Interviewer: The target is a lysozyme from Beijerinckiaceae: MHVSSRGRAFIGVQEGLRLKAYRDSGGVWTIGYGHTSMAGAPHVQSGMRITKGEADAILARDLLKYEAEVMREVKLPLVQCQFDALVSFTYNCGEGSLRKAVFFAHLNSGNVAAVPHVMLEFDTAAGRVLPALVRRRKAEAAMFEGHYPTRAGLLLATVMRTHCMARG

The starting design is a 72-residue minibinder: FNENSNKISIKEIEEAFADVPKLAKELGFDPKDLKLLKKIKKIVFKVLEEESAKGNKEVDIDKDAEAVAKAL

Structure prediction before any mutation:
């Protein structure tokens, strides 16, 4: 099972798109939708440029291990919107996030209705609640419940993310 | 929804941005953001007027989002 095109559009907006290589806050060369050399090919270096189509292909490849994790750790059948939301969540939270007891118990006991609420609890980084994480978790919870954002919503989110990146 | 296009019609944007609070809720924005979101609406509609004057009926989500963000 793979993330849908709507799911990839969601993840892309949440990660942000940069067609020219840049250094992230940790000094790591980054391109596309948050891709680094540590995620795999291609290697990212100063002066590198890609097209949007290349960025989309890189994202699809980078998602493969998170898709595999969701398919491995979740024992119940998932509909596409639930799968997309869980992949977006684990892509952002990191490999192994679904094995945390609070998720694993609900997903595999059939308590699907609790999953959106559990997602909302993952809104901190470095011990602080981050507004950007709060927004992302709310949107992922909504997507898990079948509510993909509209294209106008994706436009608004892209403007907001681009504005925040320009300030920082 | 154009499944292979990063484009959205001017009409669809106008309809969605008629209710900024509803649109913002789709993405989990806080009510404290409404002042910024209304400013974004103004700039978006200015961009739509410019594109319509060129005869265009659609905008590109990534390209035109960049233009709006720069105007903020």
């Amino acid at each position: 099972m793979h993330v849908s095109s709507r799911g990839r559009a969601f993840i892309g907006v949440q990660e942000g798109l940069r067609l020219k290589a840049y250094r992230d806050s940790g000094g790591v060369w980054t391109i596309g939708y948050g891709h680094t050399s540590m995620a795999g090919a291609p290697h990212v270096q100063s002066g590198m440029r890609i097209t949007k189509g290349e960025a989309d292909a890189i994202l699809a490849r980078d998602l493969l291990k998170y898709e595999a994790e969701v398919m491995r750790e979740v024992k119940l059948p998932l509909v596409q919107c639930q799968f997309d939301a869980l992949v977006s969540f684990t892509y952002n939270c990191g490999e192994g996030s679904l094995r945390k007891a609070v998720f694993f118990a609900h997903l595999n006991s059939g308590n699907v209705a609790a999953v959106p609420h559990v997602m909302l609890e993952f809104d901190t980084a470095a011990g602080r609640v981050l507004p950007a994480l709060v927004r992302r978790r709310k949107a992922e919870a909504a997507m898990f419940e079948g509510h993909y954002p509209t294209r106008a919503g994706l436009l608004l989110a892209t403007v907001m993310r681009t504005h925040c990146m320009a300030r920082g | 929804f154009n499944e292979n296009s990063n484009k959205i019609s001017i009409k669809e944007i106008e309809e969605a941005f008629a209710d900024v609070p509803k649109l913002a809720k789709e993405l989990g924005f806080d009510p404290k953001d409404l002042k910024l979101l209304k400013k974004i609406k103004k700039i978006v509609f200015k961009v739509l007027e410019e594109e319509s004057a060129k005869g265009n009926k659609e905008v590109d989500i990534d390209k035109d989002a960049e233009a709006v963000a720069k105007a903020l």

How does it sit?

Designer: Its helices cover a largely nonpolar helix near the target's C-terminus, from Arg151 to His163. The binder's Leu23, Leu37 and Ile40 gather around target Leu156, while its Glu26 hydrogen-bonds to target Thr150. Every structure and effect on binding here is computed, not measured.

Interviewer: The first step puts aspartate in place of Phe1 and methionine in place of Leu23. Which way does binding move?

Designer: Sharply downward, in the prediction. Phe1 lay against target Arg151, and Leu23 against Ala152, Gly153 and Leu156. The variant has no reliably modelled placement, and neither swap can be blamed alone.

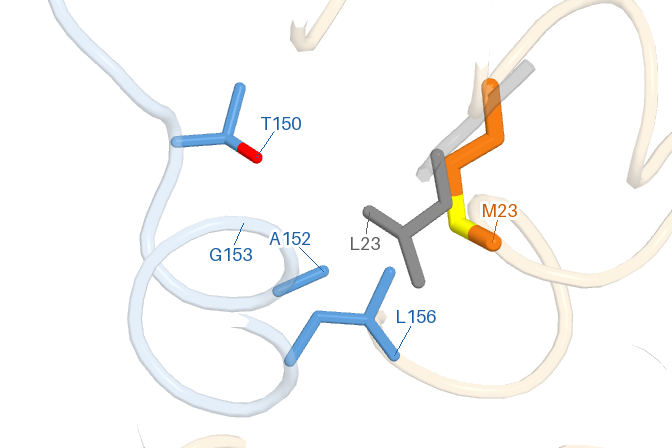
Methionine in place of Leu23 near target Ala152, Gly153 and Leu156, with the old side chain gray, the new orange and the target blue. Throughout, dashed lines are the polar contacts of just the one model drawn; the discussion ignores those that don't recur across predictions.

Interviewer: Good or bad for binding: phenylalanine in place of Ala65?

Designer: Predicted to be very bad. This fourth-helix alanine rests against target Thr158 and Val159. With the ring there, no convincing arrangement emerges, which suggests too little room.

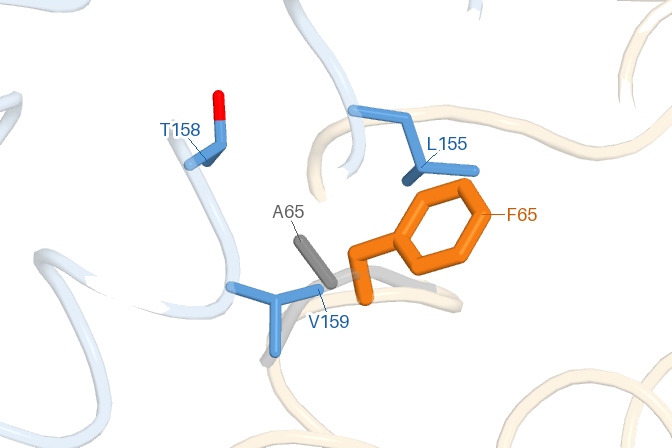
Phenylalanine in place of Ala65, overlaid on the earlier pose beside target Leu155, Thr158 and Val159.

Interviewer: Say we put phenylalanine in place of Ile40. Gain, loss or no real change?

Designer: A predicted loss. From the third helix, isoleucine touches target Leu156, Val159 and Met160. The ring keeps Met160 and reaches His163 but leaves the other two. Despite new contacts elsewhere, it probably fits this nonpolar patch less well.

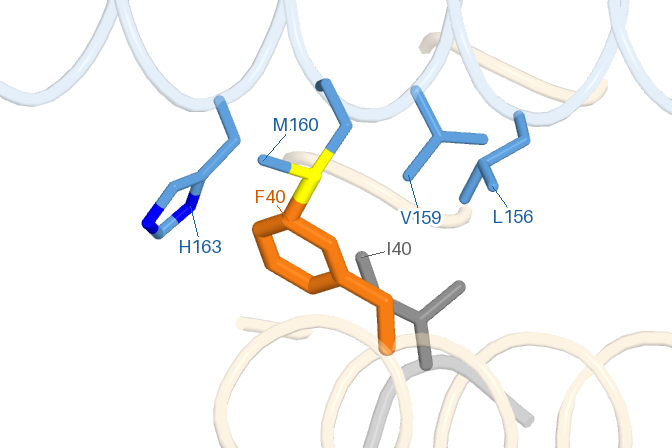
Phenylalanine in place of Ile40, with target Leu156, Val159, Met160 and His163.

Interviewer: What would you expect from glutamate in place of Lys7 with asparagine in place of Phe29?

Designer: Stronger predicted binding, so both carry forward. Strand position 7 keeps its backbone hydrogen bond to target Arg151, whose positive charge may favor glutamate nearby. In the loop, Asn29 retains target Met160 but gives up Arg135 and Leu156, while the binder's Phe17 and Val20 move onto Leu156. The credit can't be divided between the swaps.

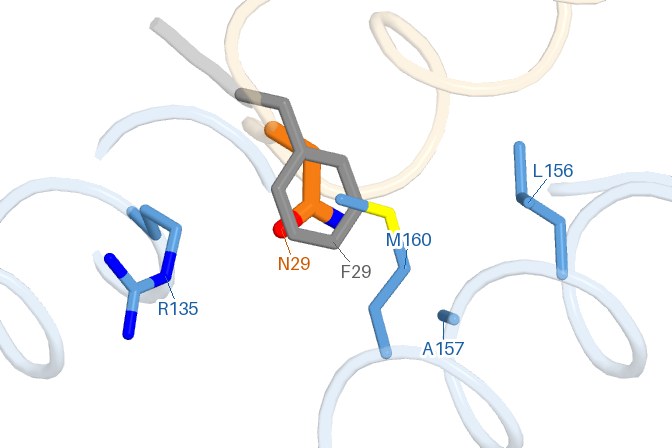
Asparagine in place of Phe29, with target Arg135, Leu156, Ala157 and Met160.

Interviewer: A colleague thinks aspartate in place of Asn6 binds more poorly than the best design so far. True?

Designer: Yes, the prediction agrees. This loop asparagine leans on target Lys52. Aspartate forms a salt bridge there, but also sits near target Asp56, and repulsion may outweigh the attraction.

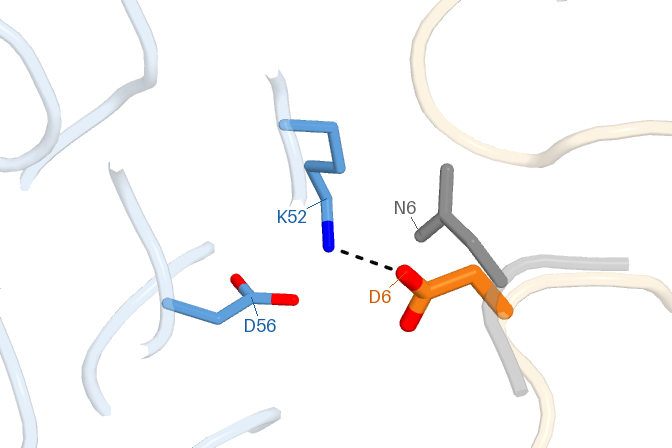
Aspartate in place of Asn6, with target Lys52 and Asp56.

Interviewer: Which direction for threonine in place of Asp64?

Designer: Upward, as modelled, and the swap stays. The fourth-helix aspartate had no lasting contact, whereas threonine meets target Leu155. Its methyl group plausibly suits that greasy neighbor better than a charge does.

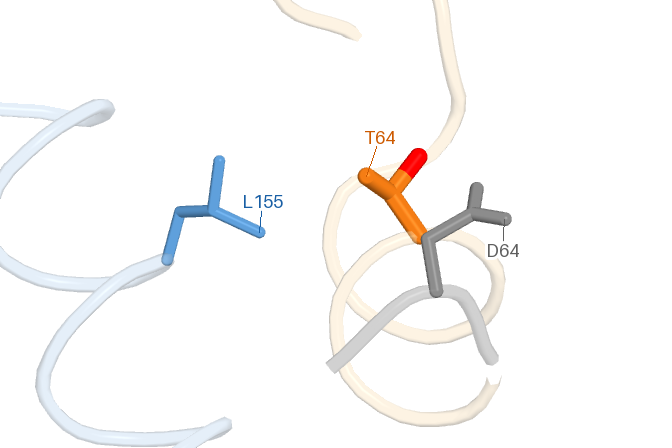
Threonine in place of Asp64, beside target Leu155.

Interviewer: Is tyrosine in place of Leu27 good or bad?

Designer: Very bad, by the prediction. This second-helix leucine now nestles among target Phe10, Pro149, Leu154 and Ala157. Tyrosine picks up Gly153 but loses Phe10 and Leu154, and the binder's Glu26 no longer rests against target Thr150. The rigid ring seems unable to settle into the pocket.

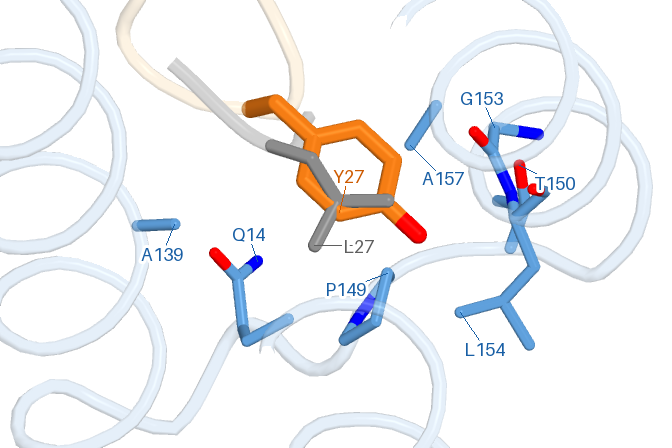
Tyrosine in place of Leu27, with target residues including Pro149, Gly153, Leu154 and Ala157.

Interviewer: Gain or loss with isoleucine in place of Leu23?

Designer: A computed loss. This second-helix position keeps target Ala152 and Leu156 but drops Gly153, and the binder's Phe1 leaves target Arg6 and Arg151. The two side chains are equal in size, so leucine's shape probably matters.

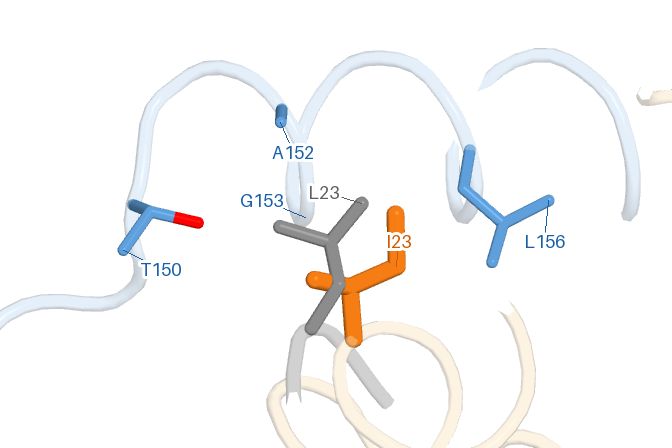
Isoleucine in place of Leu23, with target Thr150, Ala152, Gly153 and Leu156.

Interviewer: What should aspartate in place of Glu3 and glutamine in place of Leu27 do?

Designer: Weaken predicted binding greatly. Glu3, in the opening loop, only grazed the target, and Asp3 gains a salt bridge to its Arg151. But Gln27 touches just Gly153, abandoning leucine's pocket. A polar amide may suit that pocket poorly, though this step doesn't isolate it.

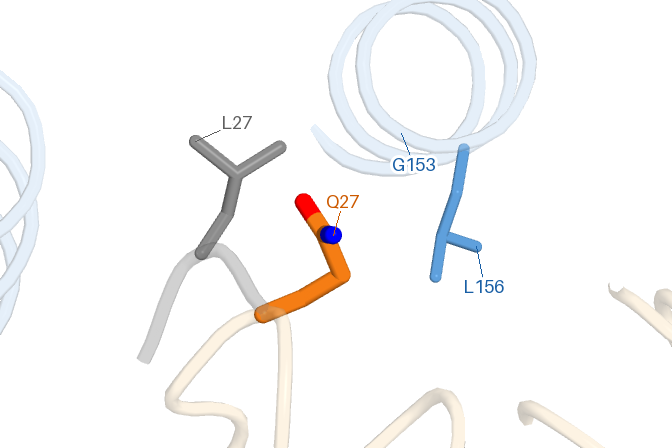
Glutamine in place of Leu27, with the old binder overlaid on the new pose near target Gly153 and Leu156.

Interviewer: My colleague expects weaker binding with glutamine in place of Ala69. Do you?

Designer: No, predicted binding is comparable, and alanine stays. Both touch target Thr162. This spot late in the fourth helix apparently has room for a longer side chain without rewarding it.

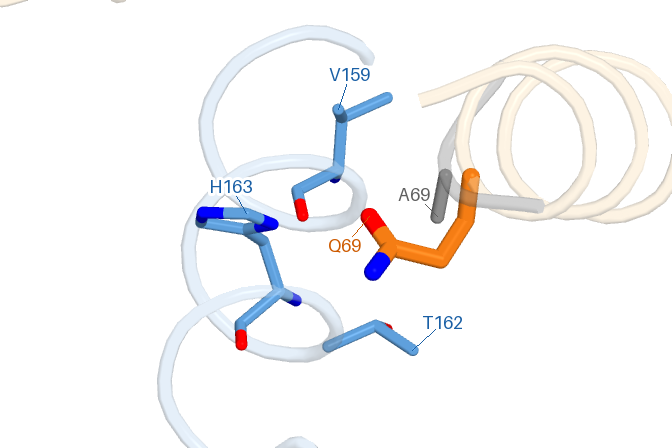
Glutamine in place of Ala69, with target Val159, Thr162 and His163.

Interviewer: Up or down with aspartate in place of Glu12?

Designer: Neither, as computed, so glutamate remains. Its starting salt bridge from the first helix to target Arg151 has already faded to a faint touch. The shorter aspartate makes no consistent contact, but there was probably little to lose.

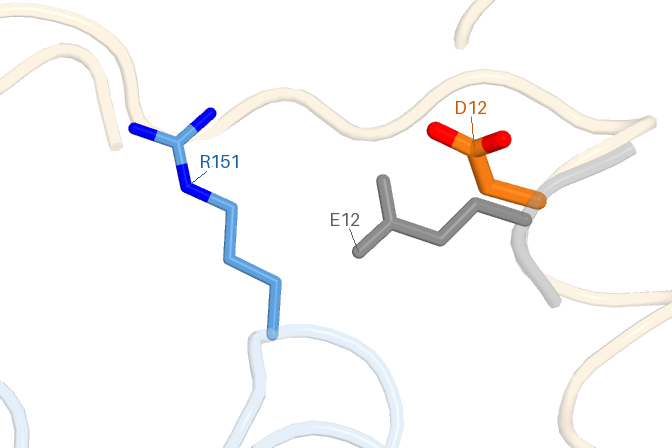
Aspartate in place of Glu12, near target Arg151.

Interviewer: Good or bad: methionine in place of Glu7 plus lysine in place of Ala65?

Designer: Bad, the model says. The binder sits differently: position 7 loses its backbone hydrogen bond to target Arg151, and position 65 moves from Thr158 and Val159 to Leu156. Crowding by lysine would fit the phenylalanine result, but either swap could contribute.

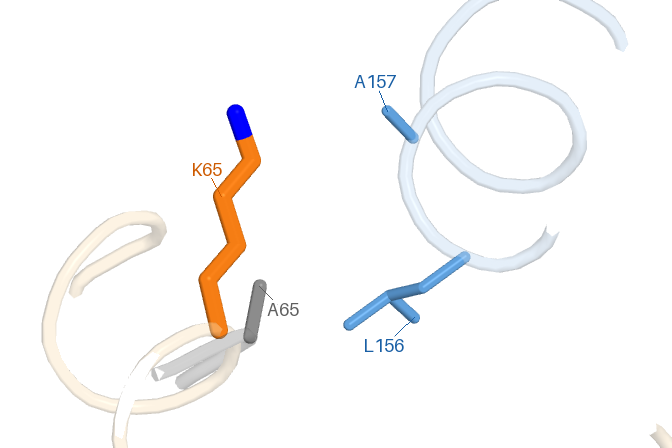
Lysine in place of Ala65, with the old binder overlaid on the new pose near target Leu156 and Ala157.

Interviewer: Suppose we put methionine in place of Leu27. Gain, loss or neither?

Designer: A predicted gain, and it carries forward. Methionine keeps target Phe10, Pro149, Leu154 and Ala157 and extends to Val13 and Gln14. Being flexible and nonpolar, it can probably reach deeper into a pocket that suits neither tyrosine's ring nor glutamine's amide.

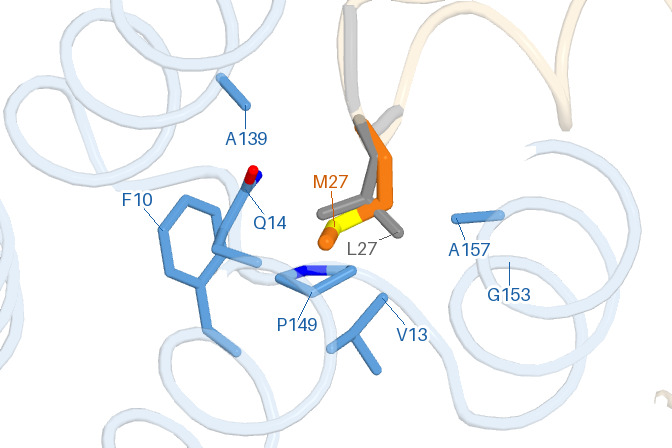
Methionine in place of Leu27, with target residues including Phe10, Val13, Gln14 and Pro149.

Interviewer: What do you expect of leucine in place of Ala65?

Designer: Much weaker predicted binding. The binder shifts, leaving leucine on target Leu156 and Met160 instead of Thr158 and Val159. With aromatic, charged and aliphatic replacements all faring poorly, size is the likely problem.

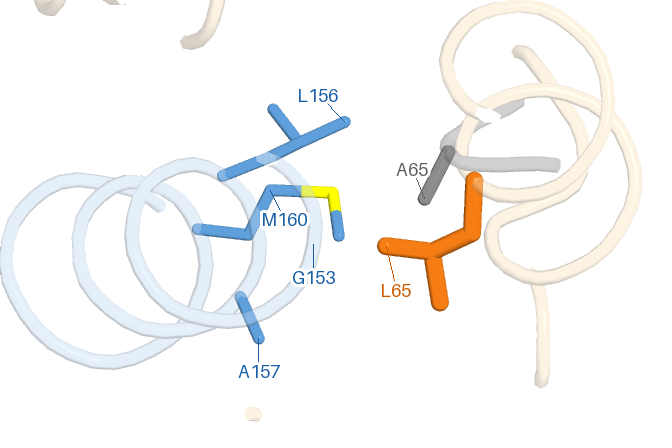
Leucine in place of Ala65, with the old binder overlaid on the new pose near target Leu156 and Met160.

Interviewer: Would serine in place of Glu26 bind more poorly, as my colleague suspects?

Designer: Yes, far more poorly in the prediction. From the second helix, glutamate lies against target Pro149 and Thr150 and hydrogen-bonds to Thr150's side chain and backbone. Serine, presumably too short, keeps none of this, and the neighboring Met27 loses target Phe10.

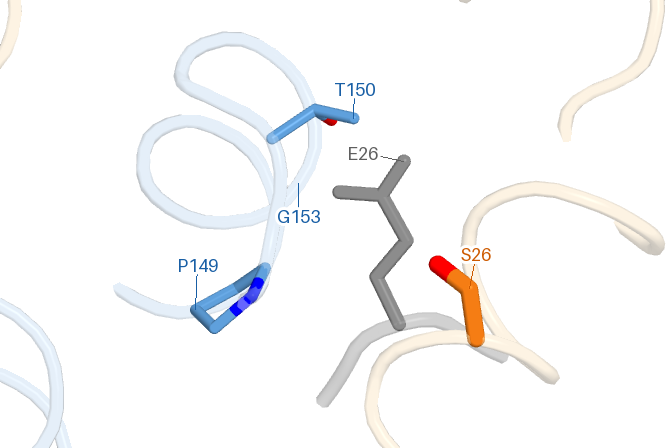
Serine in place of Glu26, with target Pro149, Thr150 and Gly153.

Interviewer: And the direction for glutamine in place of Phe1 with aspartate in place of Ile61?

Designer: Downward, as predicted. Phe1 lay on target Arg6 and Arg151, while glutamine finds no regular partner. In the fourth helix, Asp61 makes a salt bridge to Arg151 but gives up isoleucine's contact with Leu155. Lost nonpolar contact may outweigh the new charge pair, though the swaps can't be separated.

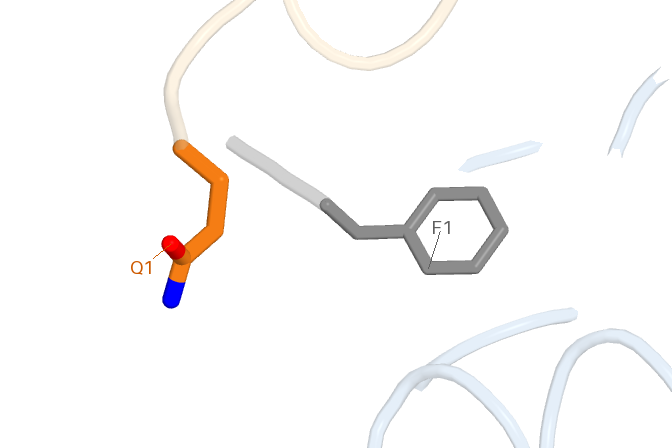
Glutamine in place of Phe1, with the old binder overlaid on the new pose and no target residue near enough to draw.

Interviewer: Which design comes out best overall?

Designer: The one with Glu7, Met27, Asn29 and Thr64. It has a confidently modelled interface and far better predicted binding than the start: FNENSNEISIKEIEEAFADVPKLAKEMGNDPKDLKLLKKIKKIVFKVLEEESAKGNKEVDIDKTAEAVAKAL

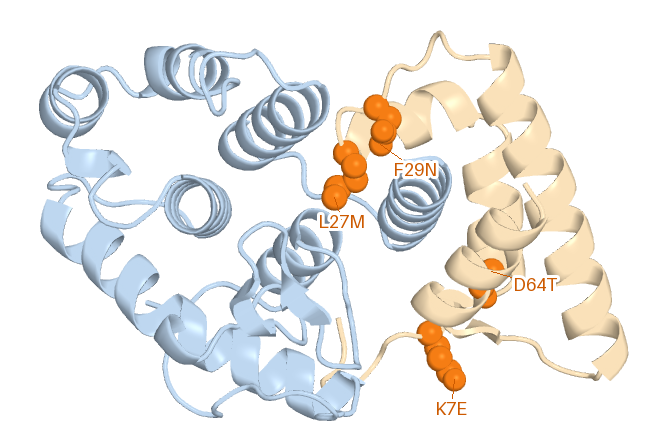
The final complex, with the target pale blue, the binder pale orange and the changed side chains as orange spheres.

Interviewer: What does this target want from a binder?

Designer: The predictions favor closely fitted nonpolar cover for its Leu155, Leu156 and Val159. That means leucine at binder position 23, isoleucine at 40 and threonine rather than aspartate at 64, supported by Ile13, Phe17, Val20 and Ile61. Position 27 does best with a flexible methionine reaching toward target Phe10 and Val13, and position 65 with a small alanine against Thr158 and Val159.

On the polar side, they favor Glu26 hydrogen-bonding to target Thr150, and the design pairing Glu7, whose backbone meets target Arg151, with Asn29. Positions 12 and 69 tolerate the swaps tried.

They argue against aromatic rings at 27 and 40, bulk at 65, a short side chain at 26 and a negative charge at 6, near target Asp56. A new salt bridge doesn't appear to make up for nearby repulsion or lost nonpolar contact.